# Reading the interface of a minibinder for a DUF3828 protein

The starting design is a 66-residue minibinder with two helices, set against a largely helical surface of a DUF3828 domain-containing protein from Pseudoalteromonas phenolica.

Target: MWKNLLFIFLFLSTPLFAKEANSPINTVSSFLESMKSKNYSTASTFILKAELKWLKQSTLPLLKNKEFIESYGIPSLDNNEISSLTDADIFELWSYIALEIRDKSFGSYAPENVLGSIRENDILAHVVVKDIINPEHEALVYTVNLEENTWKIKLPRIIKGTVTISNRVF

Starting design: MRLLSLSSDELDRLERAYQFYKLLFERYEELSGGDDDVSPEDVEDFKEFYQDIKRLYQMVKAELRR

This is the structural model for those sequences.
């Protein structure tokens, strides 16, 4: 009898805890923790789906450019290998240099660096994070959108900018 | 902020990142002349990050000489 009440309690309380943990700040903090742990597959799950699709579409031509591959320092992949890459694989590729070295040098992926958030509307928020690479520098801002009832992060600006420029110059 | 000691592999990665970003910056500066496909915000963010990576690389190199 009480086992049935336990299952009912678990079902009833799960949506409530998910909503309370589902916040712009918690999403960014979880993303930073995943990046700090070098768990890039998990980190990519916090990024907006449309942003990951853009990243993959923007990256695939570069993976066929021999000069890009040599300059970035990655092995050449054949067409079958390229076509089998997941969104997470592509996110990991860009995280390898741009974000990992920055975090190790100054600990920028510490969740305690999250300073707060500003909610612009029901589906858009901005999370302010301390940038400790340059102590005189302004805070970083992560833009988050509500996607399928979960707050998700726009692609980190360093990745988006690097990919955009790479496509212009290769 | 205290500088972190980097392993040989980490220092090599930092140098590679610096060289990659430097190449991107130099080539983009050669192309700049009215291309509207790249948002000004993305360009400014890229340039700022390049300067940050350059500063980090220079700080680490200076620390290693001590």
């Amino acid at each position: 009898m009480w086992k049935n009440l336990l299952f009912i309690f678990l079902f009833l309380s799960t949506p409530l805890f998910a909503k309370e943990a589902n916040s712009p700040i918690n999403t960014v903090s979880s993303f930073l923790e995943s990046m700090k742990s070098k768990n890039y597959s998990t980190a990519s799950t916090f990024i907006l789906k449309a942003e990951l699709k853009w990243l993959k579409q923007s990256t695939l031509p570069l993976l066929k450019n021999k000069e890009f591959i040599e300059s970035y320092g990655i092995p050449s992949l054949d067409n079958n290998e390229i076509s089998s890459l997941t969104d997470a694989d592509i996110f990991e590729l860009w995280s390898y240099i741009a974000l990992e070295i920055r975090d190790k040098s100054f600990g920028s992926y510490a969740p305690e660096n999250v300073l707060g958030s500003i909610r612009e509307n029901d589906i858009l928020a901005h999370v302010v994070v301390k940038d400790i690479i340059n102590p005189e520098h302004e805070a970083l801002v992560y833009t988050v959108n509500l996607e399928e009832n979960t707050w998700k992060i726009k692609l980190p600006r360093i990745i988006k900018g690097t990919v955009t420029i790479s496509n212009r110059v290769f | 902020m205290r500088l972190l000691s980097l392993s040989s592999d980490e220092l090599d990665r930092l140098e590679r990142a610096y060289q990659f970003y430097k190449l991107l910056f130099e080539r983009y500066e050669e192309l700049s002349g009215g291309d509207d496909d790249v948002s000004p915000e993305d360009v400014e963010d890229f340039k700022e990050f390049y300067q940050d990576i350059k500063r980090l690389y220079q700080m680490v190199k200076a620390e290693l000489r001590r």

The binder's first helix lays Leu14, Ala17, Phe20, Leu24 and Tyr28 along a mostly nonpolar stretch of the target that includes Ile101, Ile97, Tyr72, Phe170 and Ile165. Its Glu10, Arg13 and Arg27 form salt bridges with target Lys104, Glu100 and Glu67. The second helix reaches target Arg157, Ile158 and Phe106.

All structures and binding effects here are predictions from computer models of the interface, not measurements. Each variant mutates the binder and is compared with the template, the best design up to that point.

## Variant 1

Q: What does Phe20Glu/Val43Lys/Arg55Gln, spread over both helices, do?

A: It is far less likely to bind, by the model, and has no reliable pose. In the template, Phe20 rests against target Phe68, Ser71 and Tyr72, while Val43 and Arg55 only graze the target. Putting a charge in that aromatic patch is the likeliest cause, though it is not tested alone.

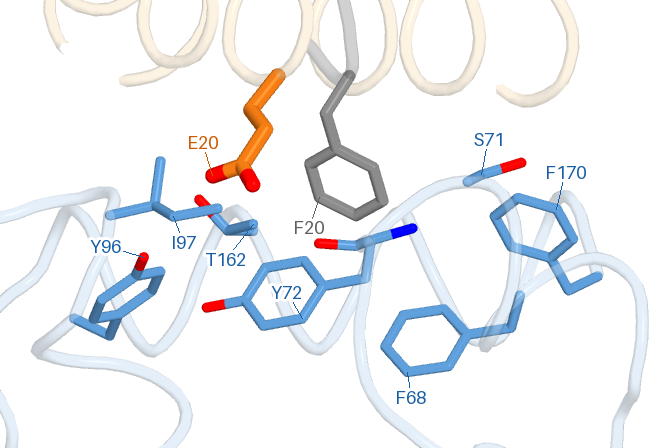
Phe20Glu, laid onto the template's pose near target Phe68, Ser71 and Tyr72, with the old side chain gray, the new one orange and target residues blue. Throughout, dashed lines are the polar contacts of just the one model drawn; only those that persist from model to model count as bonds in the text.

## Variant 2

Q: How does Arg2Lys/Val38Gln/Glu48Arg fare?

A: The calculation disfavors it. Val38, in the loop between the helices, sits against target Thr164 and Arg168, whereas Gln38 only brushes Arg168. Binder Tyr28 also loses target Arg168 and Val169. Positions 2 and 48 make little contact before or after, so looser packing around the loop is a plausible but unisolated cause.

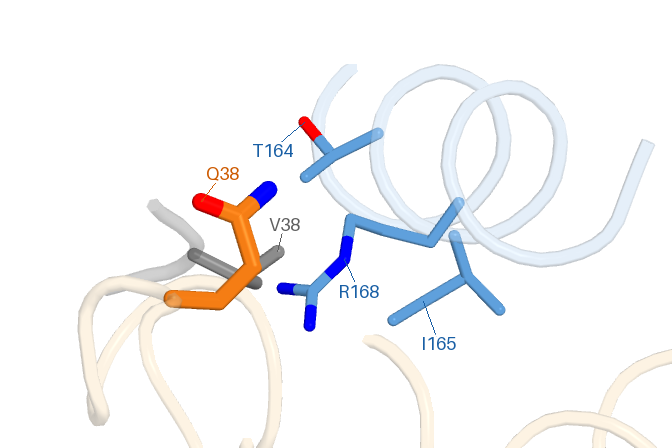
Val38Gln beside target Thr164, Ile165 and Arg168.

## Variant 3

Q: What follows from Arg27Tyr in the first helix?

A: Binding becomes far less likely, by the model, and no dependable pose emerges. Arg27 pairs with target Glu67 and lies against Val169. Tyrosine has no positive charge to maintain that salt bridge, which may explain the drop.

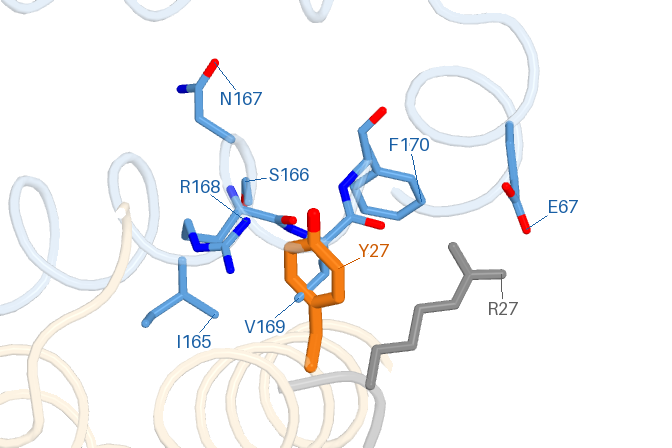
Arg27Tyr, laid onto the template's pose near target Glu67 and Val169.

## Variant 4

Q: What about Met1Tyr, at the N-terminus?

A: The prediction is essentially unchanged. Neither side chain holds a lasting contact with the target, so the ring has no evident partner. Binder Leu3 slips off target Phe106 at no apparent cost.

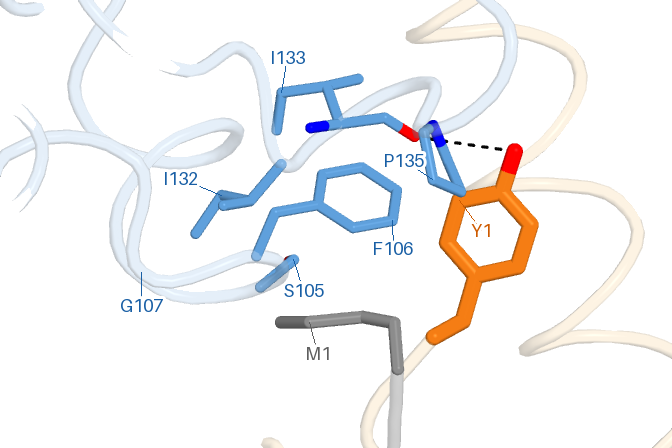
Met1Tyr with target Ser105, Phe106 and Ile133.

## Variant 5

Q: How does Leu6Tyr, in the N-terminal loop, compare?

A: The calculation favors it, and it becomes the template. Leu6 only skims target Ser105, but Tyr6 settles against Lys104. An aromatic ring can lie along the hydrocarbon part of a lysine, which probably helps here. Binder Arg16 also gains target Tyr72, while Leu3 leaves Phe106.

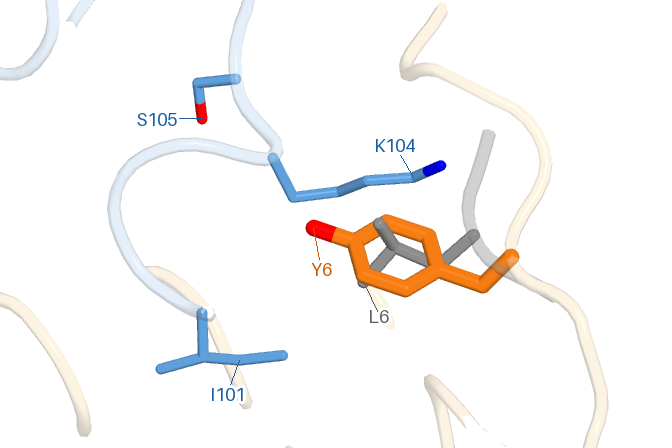
Leu6Tyr beside target Ile101, Lys104 and Ser105.

## Variant 6

Q: What is the effect of Leu31Trp, late in the first helix?

A: It is strongly disfavored by the calculation. Both residues lie against target Arg168, but the surroundings shift. Binder Asp37 replaces Asp36 as that arginine's salt-bridge partner, and binder Asp42 and Phe46 lose target Thr164 and Gly161. The bulky indole may push the second helix out of place.

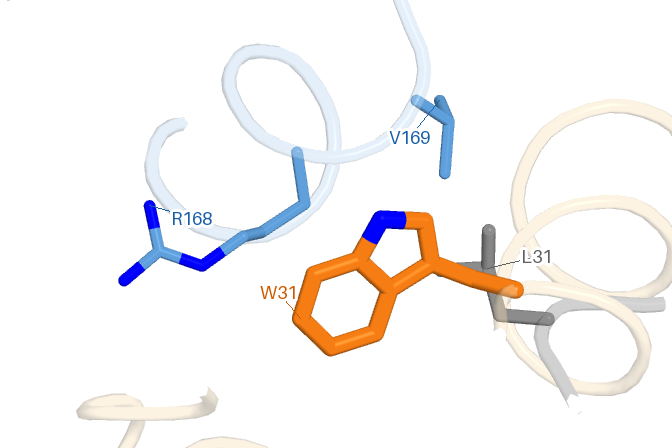
Leu31Trp beside target Arg168 and Val169.

## Variant 7

Q: What happens with Glu10Asp in the first helix?

A: The model sees little difference. The shorter acid keeps both the packing and the salt bridge with target Lys104, suggesting that charge matters more than reach. Binder Arg13 adds a hydrogen bond to the backbone of target Tyr96, but the template stays.

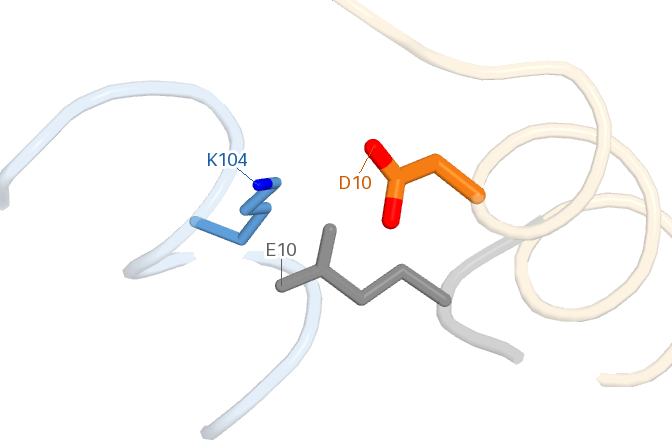
Glu10Asp beside target Lys104.

## Variant 8

Q: How does Phe49His in the second helix fare?

A: It comes out about level in the calculation. Phe49 fits against target Ala98, Arg102 and Ile158. His49 keeps the packing on Arg102 and Ile158 and hydrogen-bonds to Arg102 and the Ala98 backbone. These polar contacts may just offset the smaller nonpolar surface.

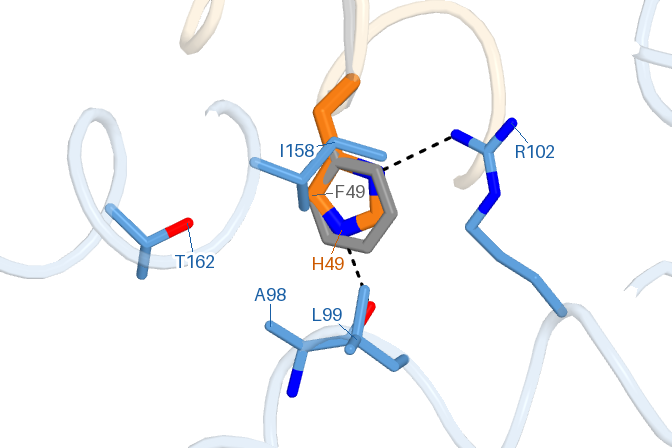
Phe49His among target Ala98, Arg102 and Ile158.

## Variant 9

Q: What does Asp52Pro, also in the second helix, do?

A: The design is less likely to bind, by the model. In the current template Asp52 forms a salt bridge with target Arg102, whereas Pro52 touches Ile133 instead. Proline removes the charge and tends to distort a helix, and either could be responsible. Contacts shift farther away too, with binder Phe20 trading target Ile97 for Phe170.

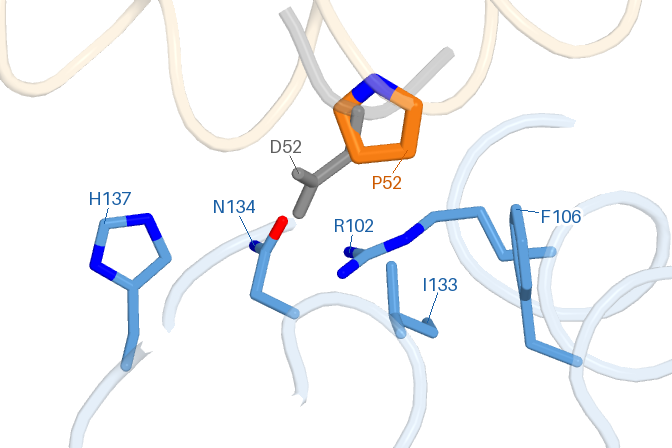
Asp52Pro near target Arg102 and Ile133.

## Variant 10

Q: And Asp52Glu at the same position?

A: Predicted binding hardly moves. Glu52 preserves the salt bridge with target Arg102 and reaches Ile133, but it also approaches the like charge of target Asp131. The added contact and the repulsion may cancel.

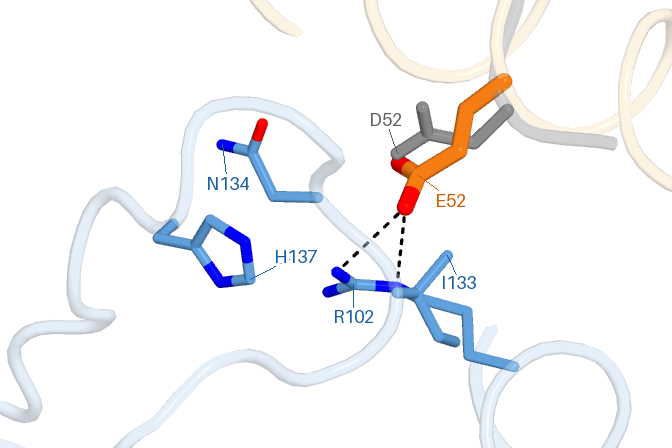
Asp52Glu near target Arg102 and Ile133.

## Variant 11

Q: What comes of Arg13Tyr/Leu24Trp/Asp42Gln?

A: The calculation heavily disfavors it and cannot place it with confidence. In the template, Arg13 pairs with target Glu100 and hydrogen-bonds to Tyr96, Leu24 fits against target Ser166 and Phe170, and Asp42 meets target Lys160 and Thr164. Lost charges and added bulk could both hurt, and their shares cannot be separated.

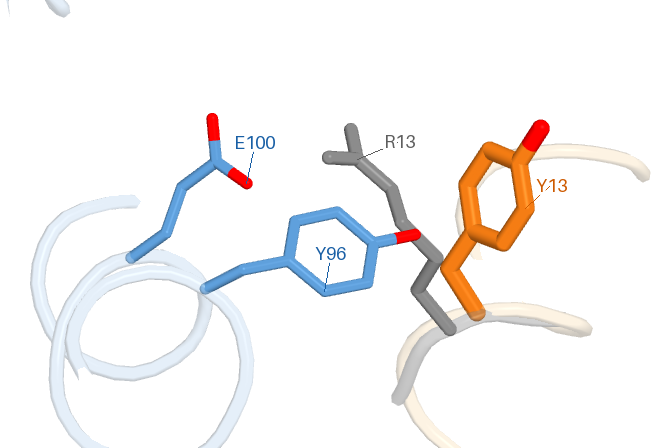
Arg13Tyr, laid onto the template's pose beside target Tyr96 and Glu100.

## Variant 12

Q: What does Leu4Met do in the N-terminal loop?

A: It makes no appreciable difference to the prediction. Methionine leans on target Lys104 as leucine does, so either nonpolar chain seems adequate.

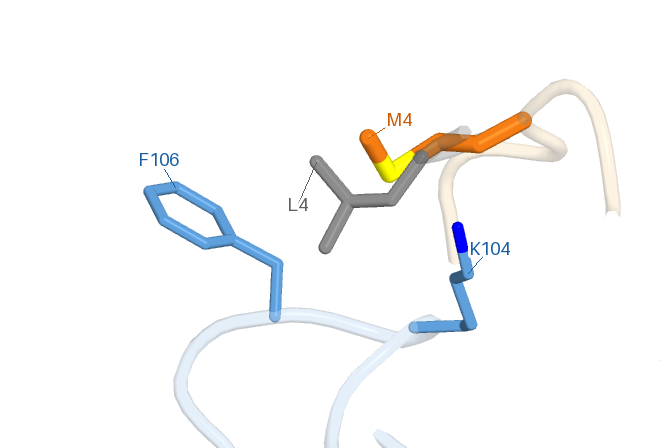
Leu4Met near target Lys104 and Phe106.

## Variant 13

Q: How does Leu23Phe in the first helix compare?

A: By the model, it is much less likely to bind. Leu23 lightly touches target Ser71 and Phe170. Phe23 packs against Phe170, and neighboring Leu24 gains target Val169. These added contacts do not explain the decline, but they show that more contact need not mean a better design.

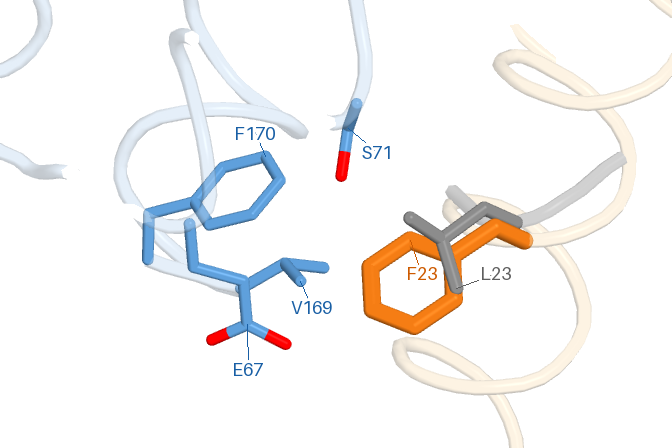
Leu23Phe near target Ser71 and Phe170.

## Variant 14

Q: What does Arg27Tyr do on the template that carries Tyr6?

A: The calculation again strongly disfavors it. This time there is a pose, in which Tyr27 keeps target Val169 but loses the salt bridge to Glu67. Binder Phe20, Tyr28 and Asp42 also lose target Ile97, Arg168 and Thr164, respectively. The repeated result suggests that packing alone cannot replace this charge pair.

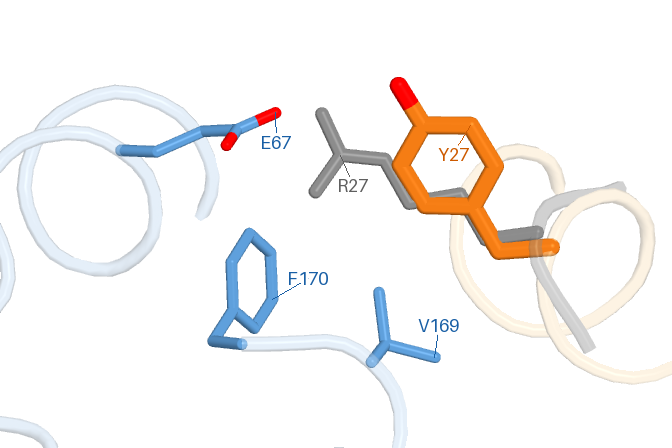
Arg27Tyr beside target Glu67, Val169 and Phe170.

## Variant 15

Q: What follows from Ala17Thr, midway along the first helix?

A: The design is more likely to bind, by the model, and takes over as the template. Ala17 scarcely reaches target Tyr72, Ile97 and Ile101. Thr17 hydrogen-bonds to Tyr72 and packs against Ile101. With both a hydroxyl and a methyl group, threonine appears well matched to this small, partly polar space.

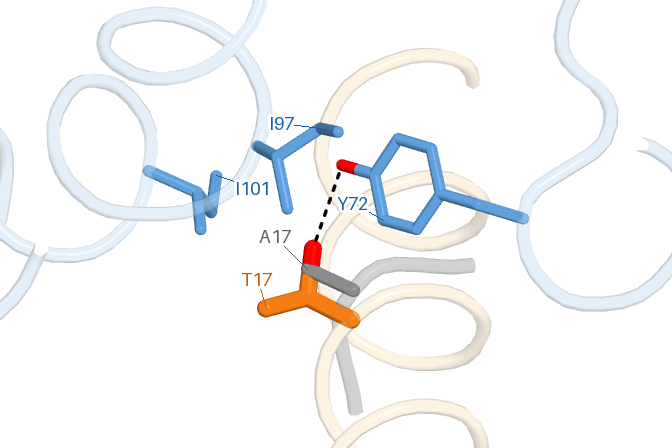
Ala17Thr among target Tyr72, Ile97 and Ile101.

## Variant 16

Q: How does Arg16Lys/Tyr21Leu/Phe49Lys fare?

A: It is disfavored by a wide margin in the calculation. Lys16 meets target Tyr72 more closely than Arg16, but Leu21 loses the hydrogen bond and most of the packing that Tyr21 has with target Thr162. Lys49 keeps target Ile158 and hydrogen-bonds to the Ala98 backbone, yet gives up Arg102, possibly through charge repulsion. No single mutation can be assigned the blame.

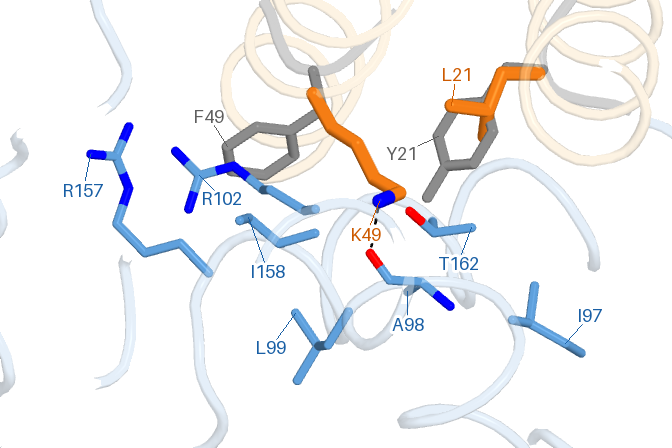
Phe49Lys and Tyr21Leu near target Ala98, Arg102, Ile158 and Thr162.

## Variant 17

Q: What does Glu10Asp do now that Thr17 is present?

A: Once more, the model rates it about even with the template. Asp10 retains the salt bridge with target Lys104 and adds packing on Ile101, while binder Tyr6 loses Lys104. The mutation is not kept.

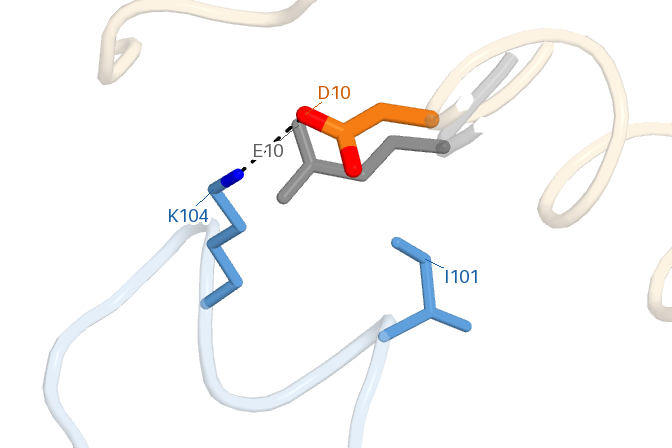
Glu10Asp beside target Ile101 and Lys104.

## Variant 18

Q: What happens with Ser5Asn/Glu10Asp/Phe49His?

A: The combination is favored by the calculation and is kept. Asn5 just brushes target Lys104 and Ser105, where Ser5 brushes only Lys104. Asp10 holds the Lys104 salt bridge and adds target Ile101. His49 keeps target Arg102 and Ile158 and hydrogen-bonds to the Ala98 backbone. Glu10Asp and Phe49His are each neutral alone in earlier variants, and Ser5Asn is never tried alone, so the gain can be credited only to the set.

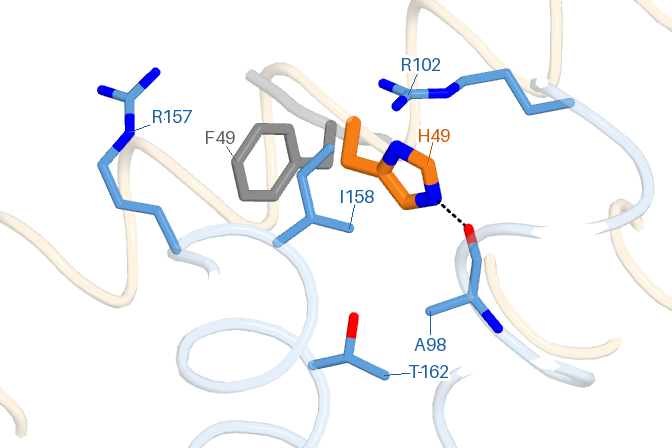
Phe49His among target Ala98, Arg102 and Ile158.

## The final design

Variant 18 is the best overall. It carries Ser5Asn/Leu6Tyr/Glu10Asp/Ala17Thr/Phe49His, has a confidently modelled interface and is far more likely to bind than the starting design, by the model.

Final design: MRLLNYSSDDLDRLERTYQFYKLLFERYEELSGGDDDVSPEDVEDFKEHYQDIKRLYQMVKAELRR

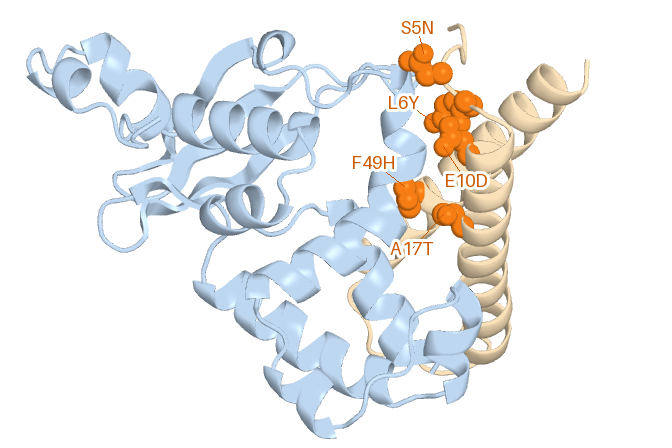
The final complex, with the target pale blue, the binder pale orange and the side chains that differ from the start shown as orange spheres.

## What this target wants

The predictions favor a first helix with a nonpolar face flanked by matched charges. Binder Phe20, Leu24, Tyr28 and Leu31 cover the target's aromatic patch and its stretch from Ile165 to Phe170, while Tyr21 hydrogen-bonds to target Thr162. Among the charges, the evidence is clearest for Arg27 opposite target Glu67. Arg13 pairs with target Glu100, and either acid at position 10 serves target Lys104.

Two single mutations improve predicted binding, both where the original residue hardly reaches the target. Tyr6 supplies a ring beside target Lys104, and Thr17 supplies a small hydrogen-bonding side chain between target Tyr72 and Ile101.

Beyond the first helix, Val38 packs on target Thr164 and Arg168, and binder Asp42 and Asp45 pair with target Lys160 and Arg157. Near target Arg102, the calculation accepts phenylalanine or histidine at position 49 and either acid at 52.

The predictions argue against tyrosine at 27, phenylalanine at 23, tryptophan at 31 and proline at 52. They also caution against a charge at 20 or 49, glutamine at 38, added bulk at 24, and replacing Arg13, Tyr21 or Asp42, although those changes are seen only in combinations.